# Editing a nanobody against an Hsp20/alpha crystallin family protein

The target is an Hsp20/alpha crystallin family protein: MRDIFDFFREMDRIFKDDFFTFDESISPRTDVHDHEDKYIVTFELPGVTKDDIDLNIYDNTIEVTAKREVKDYAKNRYSKESLSYHKVVRLPEEIDADNVKATYKNGILEITVPKKTVKKKKVRIDEQ

The starting nanobody, numbered sequentially along its chain: QVQLVESGGGLVQAGGSLRLSCAASRRISDFPDMAWFRQAPGKEREFVAKISSGISIRTYGDSVKGRFTISRDKGKNTVYLQMDSLKPEDTAVYYCAAAETPPKDNSPEEFDYWGQGTQVTVSS

All structures and outcomes here are computed predictions, and none has been measured in a laboratory.

## Trial 1

How does the starting design respond to Ser56Asp/Ile57Val in CDR2?

Predicted binding is greatly reduced, with no reliable pose. The binder's Ser56 forms backbone hydrogen bonds with target Ile53 and Leu55 and rests against Asp54, which may repel an aspartate. Valine also shortens the side chain touching target Leu55 and Lys101. The start remains the working design.

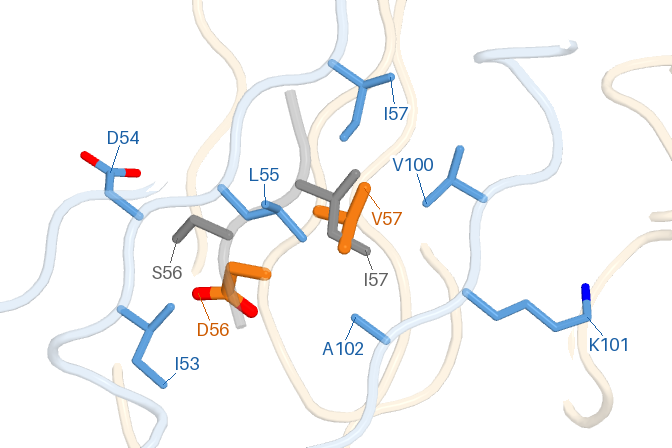
Ser56Asp/Ile57Val near target Asp54, Leu55 and Lys101, with old side chains gray, new ones orange and target residues blue. The close-ups each come from a single predicted structure, whose polar contacts are dashed; some don't hold up in repeat predictions, and the text doesn't count them.

## Trial 2

What follows from Arg58Lys in CDR2 with Glu100Leu/Glu109Ser in CDR3?

The variant ranks higher and becomes the working design. Lys58 preserves arginine's salt bridge to target Asp54 and backbone bonds to Leu55 and Ile57. Neither CDR3 position makes steady contact, before or after. The pose shifts, and binder Lys50 loses its hydrogen bond to target Asp98's backbone. These contacts do not explain the gain.

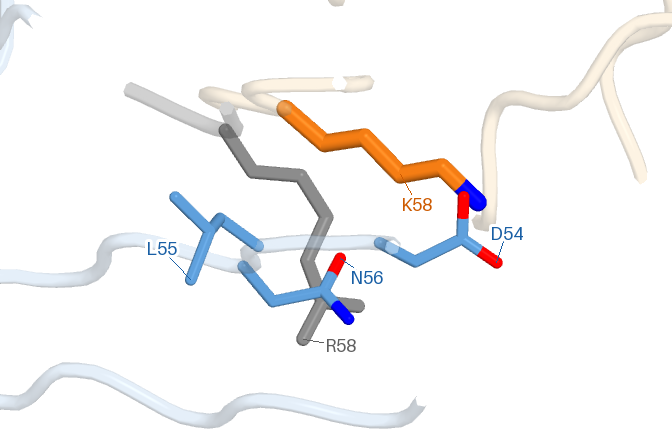
Arg58Lys beside target Asp54, Leu55 and Asn56.

## Trial 3

How does Ser56Met/Ile57Ser/Lys104Arg fare?

It ranks far lower and is dropped, with no convincing pose. Methionine cannot reproduce Ser56's side-chain hydrogen bond to target Asp54. Serine at 57 gives up the hydrophobic bulk that lies against target Leu55, Val100, Lys101 and Ala102. Either loss could matter, while binder Lys104 only grazes target Asn99 beforehand.

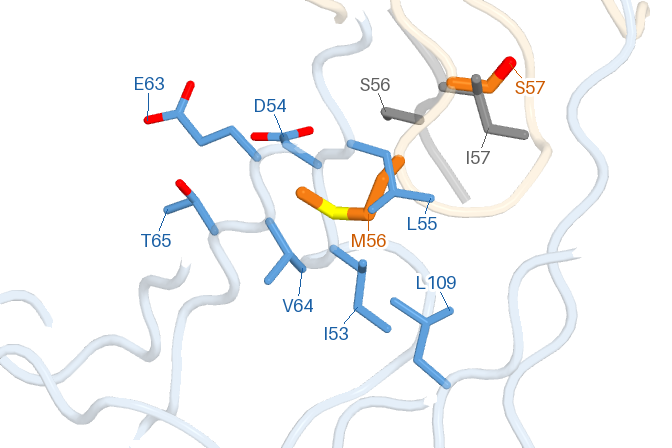
Ser56Met/Ile57Ser laid onto the earlier pose, near target Ile53, Asp54 and Leu55.

## Trial 4

What does Ile55Val/Asn106Thr do?

Predicted binding is reduced, so neither edit stays. Binder Ile55 fills a pocket of target Lys50, Ile53, Leu55, Ala102, Thr103, Tyr104 and Leu109. The smaller valine loses Lys50, Thr103 and Tyr104, and Thr106 lacks asparagine's hydrogen bond to target Asp98. These losses apparently outweigh a new backbone bond between binder Lys104 and target Asn99.

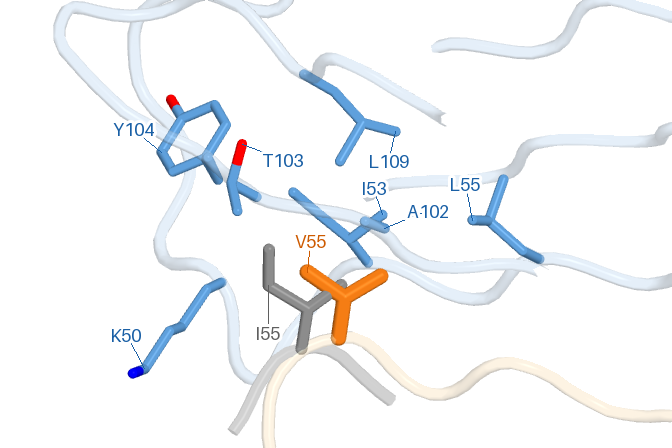
Ile55Val among target Lys50, Ile53, Thr103, Tyr104 and Leu109.

## Trial 5

Where does Ser56Thr/Lys58Arg/Asn106Thr rank?

It falls below the working design and is set aside. Backbone pairing survives, as does the salt bridge from 58, but the threonines lose hydrogen bonds to target Asp54 and Asp98. Arg58 stops packing against Asp54, and binder Ile57 leaves target Lys101 and Ala102. Even conservative edits seem able to loosen this fit.

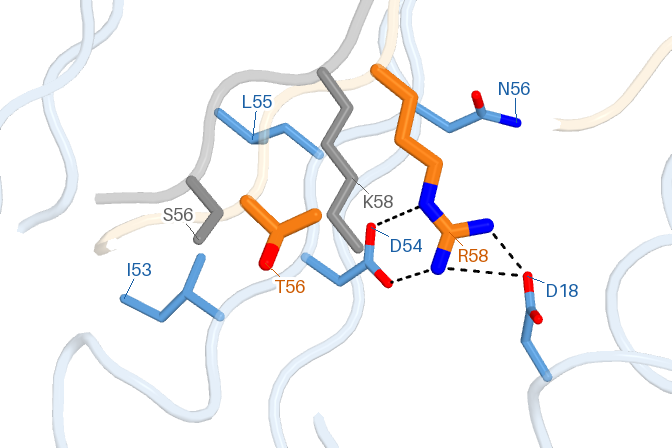
Ser56Thr/Lys58Arg beside target Ile53, Asp54, Leu55 and Asn56.

## Trial 6

What happens with Gly54Trp/Ile55Tyr/Thr59Phe in CDR2?

The ranking drops steeply, no dependable pose emerges, and the edits are discarded. Originally, Gly54 skims target Lys50 and Asp51, Ile55 occupies the pocket, and Thr59 rests on target Ile57 and Ala97. The aromatic rings probably crowd this surface, though their separate effects are unknown.

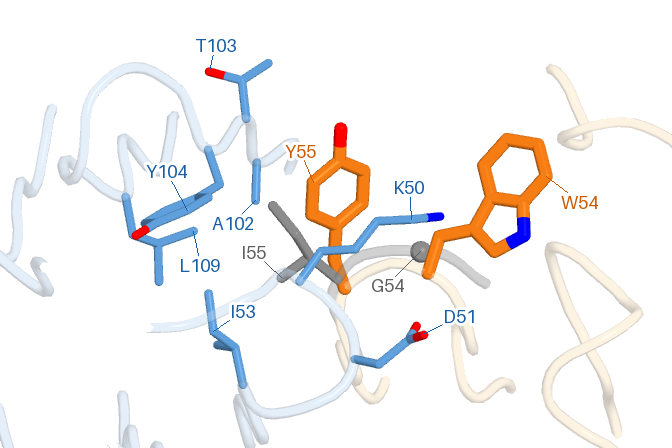
Gly54Trp/Ile55Tyr near target Lys50, Asp51 and Tyr104.

## Trial 7

What is the effect of Gly54Lys/Ile55Met?

Predicted binding is sharply reduced, and the variant, which cannot be placed confidently, is dropped. Lysine adds bulk and positive charge where glycine brushes target Lys50. Methionine remains hydrophobic, but its flexible, unbranched chain may suit the pocket less well than isoleucine.

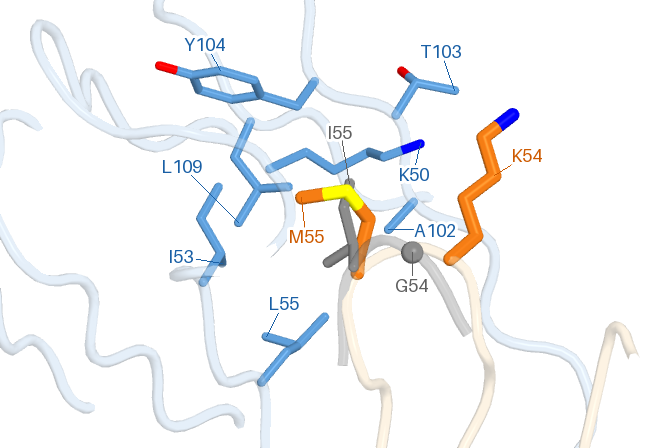
Gly54Lys/Ile55Met near target Lys50, Ile53 and Tyr104.

## Trial 8

How does Lys58Thr/Thr59Val/Asn106Lys compare with the working design?

It ranks much lower and is not kept. Thr58 retains backbone pairing and hydrogen-bonds to target Leu55 and Asn56, but loses the Asp54 salt bridge. Val59 only brushes target Ile57 and Ala97, and binder Ile57 leaves target Lys101 and Ala102. Lys106 gains a salt bridge to target Asp98, which apparently cannot offset the looser CDR2.

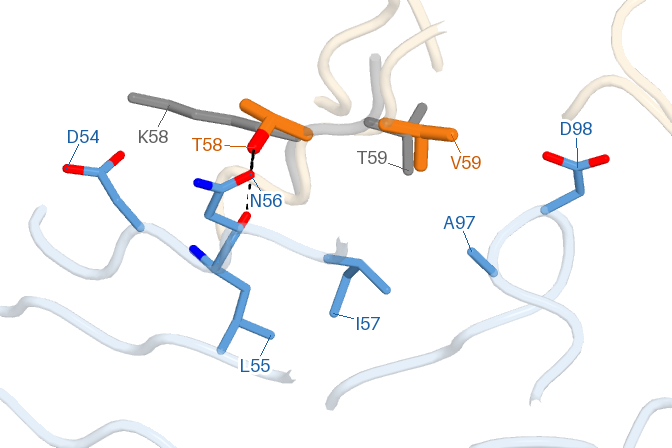
Lys58Thr/Thr59Val near target Asp54, Asn56, Ile57 and Ala97.

## Trial 9

What comes of Lys104Arg/Asp105Thr/Asn106Ser in CDR3?

Predicted binding is improved, and all these edits join the working design. Position 104 goes from grazing target Asn99 to forming a backbone hydrogen bond with it. Ser106 preserves the hydrogen bond to target Asp98, which Thr105 now brushes, and binder Lys50 gains a salt bridge to that aspartate. Removing the negative charge at 105 may ease the approach, but no edit is tested alone.

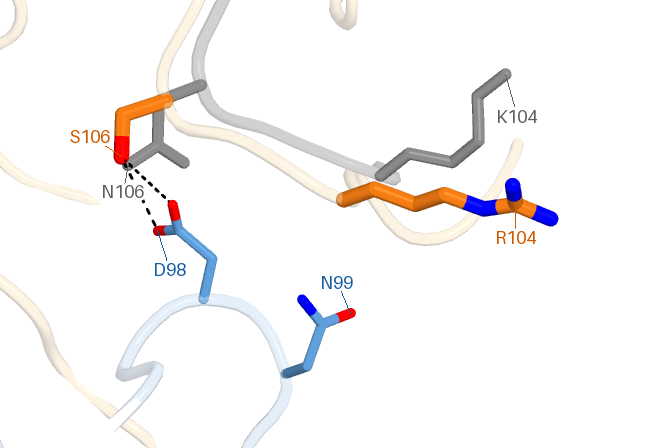
Lys104Arg/Asn106Ser beside target Asp98 and Asn99.

## Trial 10

How does the design take Ser56Asp/Pro103Ala/Ser106Gly?

It ranks far lower, without a trustworthy pose, and the edits are abandoned. As in trial 1, an aspartate replaces the serine beside target Asp54, suggesting charge repulsion. Glycine also removes the hydroxyl that can bond to target Asp98, and losing Pro103, which skims Asp98 and Asn99, may loosen CDR3.

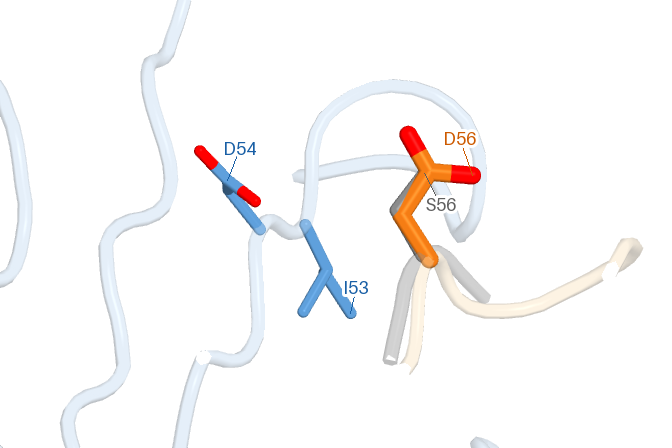
Ser56Asp beside target Ile53 and Asp54.

## Trial 11

What results from Pro32Ala/Asp33Asn in CDR1?

Predicted binding is improved, making this the working design. Neither position touches the target steadily, before or after. Elsewhere, framework Lys74 exchanges packing against target Asp51 for a salt bridge, while binder Ile55 loses contact with target Leu55. The benefit is presumably indirect, perhaps through loop shape or charge.

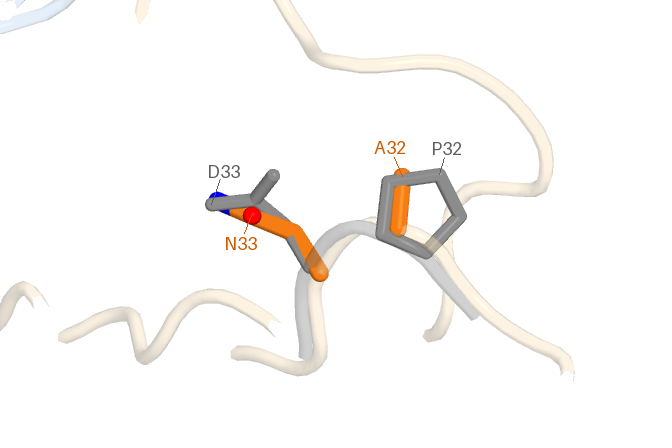
Pro32Ala/Asp33Asn, with no target residue close enough to be drawn.

## Trial 12

Where does Pro103Tyr/Thr105Ser/Ser106Thr leave the design?

Predicted binding falls a long way, so the working design stands. Positions 103 and 105 lose their light contact with target Asp98, and Thr106 again makes no hydrogen bond to it. The binder also loses Lys50's salt bridge to Asp98 and Lys58's packing on Asp54. Its Arg104 now rests on target Asn99, near the like-charged Lys101. CDR3 appears to sit less favorably.

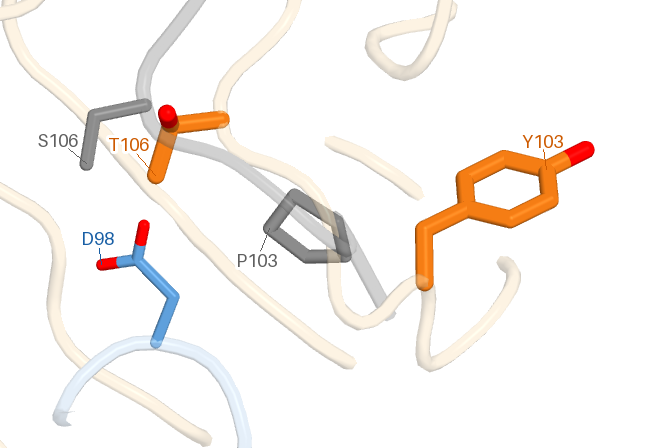
Pro103Tyr/Ser106Thr near target Asp98.

## Trial 13

What does Gly54Ser/Pro103Leu change?

The variant ranks lower and is left behind. Position 54 still skims target Lys50 and Asp51, and 103 still skims Asp98 and Asn99, so contacts offer no explanation. Glycine's flexibility or proline's rigidity may help shape the loops.

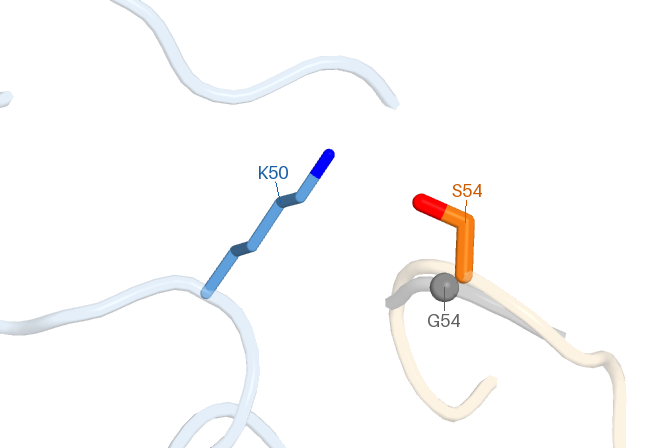
Gly54Ser beside target Lys50.

## Trial 14

How does Asn33Tyr/Lys58Arg/Ser109Glu turn out?

Predicted binding is reduced, and the edits are not adopted. Tyr33 newly grazes target Val100, while Glu109, like serine, makes no steady contact. Arg58 keeps the salt bridge and backbone bonds but stops packing on target Asn56. Binder Ile55 regains target Leu55, and framework Lys65 leaves target Tyr58. These mixed changes single out no cause.

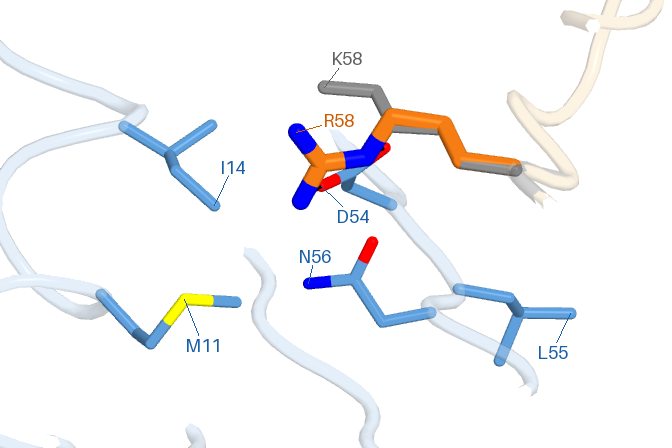
Lys58Arg near target Asp54, Leu55 and Asn56, with the old binder laid onto the new pose.

## Trial 15

What is the outcome of Ile55Leu/Arg104Lys?

It ranks lower, leaving the working design in place. Lys104 keeps the backbone bond to target Asn99. Leucine picks up target Leu55 but, like valine, loses Lys50, Thr103 and Tyr104. Since leucine and isoleucine are isomers, this suggests that the pocket is sensitive to shape.

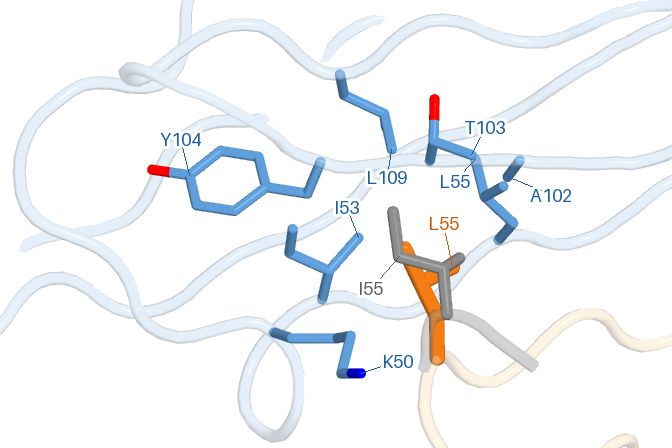
Ile55Leu among target Lys50, Leu55, Thr103 and Tyr104.

## The resulting design

The best design comes from trial 11 and ranks far above the start, with a confidently predicted interface. It carries Pro32Ala/Asp33Asn/Arg58Lys/Glu100Leu/Lys104Arg/Asp105Thr/Asn106Ser/Glu109Ser.

Its sequence is: QVQLVESGGGLVQAGGSLRLSCAASRRISDFANMAWFRQAPGKEREFVAKISSGISIKTYGDSVKGRFTISRDKGKNTVYLQMDSLKPEDTAVYYCAAALTPPRTSSPSEFDYWGQGTQVTVSS

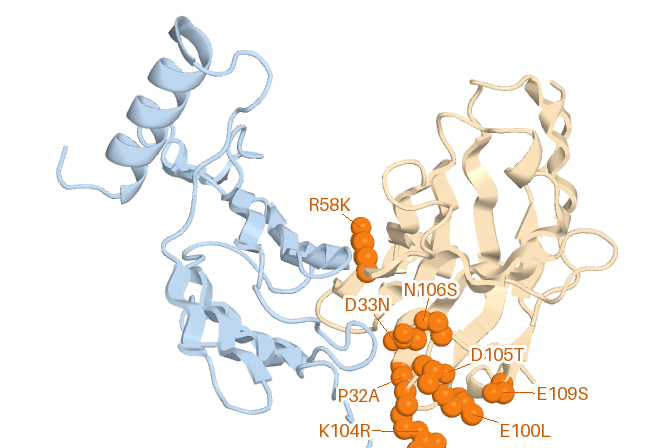
The final complex, with the target pale blue, the binder pale orange and side chains that differ from the start as orange spheres.

## What this target wants from a binder

The predictions favor a CDR2 that pairs backbone to backbone with the target strand around Leu55 and Ile57. On the binder, they prefer isoleucine at 55 to fill the pocket by target Tyr104, a small serine at 56, isoleucine at 57 for hydrophobic packing, lysine at 58 to meet target Asp54, and threonine at 59 against target Ala97.

Around this core, binder Lys50, Lys65 and Lys74 pair with target Asp98, Asp59 and Asp51, respectively. CDR3 adds a backbone bond from 104 to target Asn99, and a small hydrogen-bonding side chain at 106, serine or asparagine, suits target Asp98. Every adopted set of edits also removes negative charge from the binder.

The predictions disfavor aspartate at binder position 56, smaller side chains at 57, an uncharged 58, threonine at 106, and the tested replacements of Gly54, Ile55 and Pro103. Because edits always come in groups, each preference remains an inference.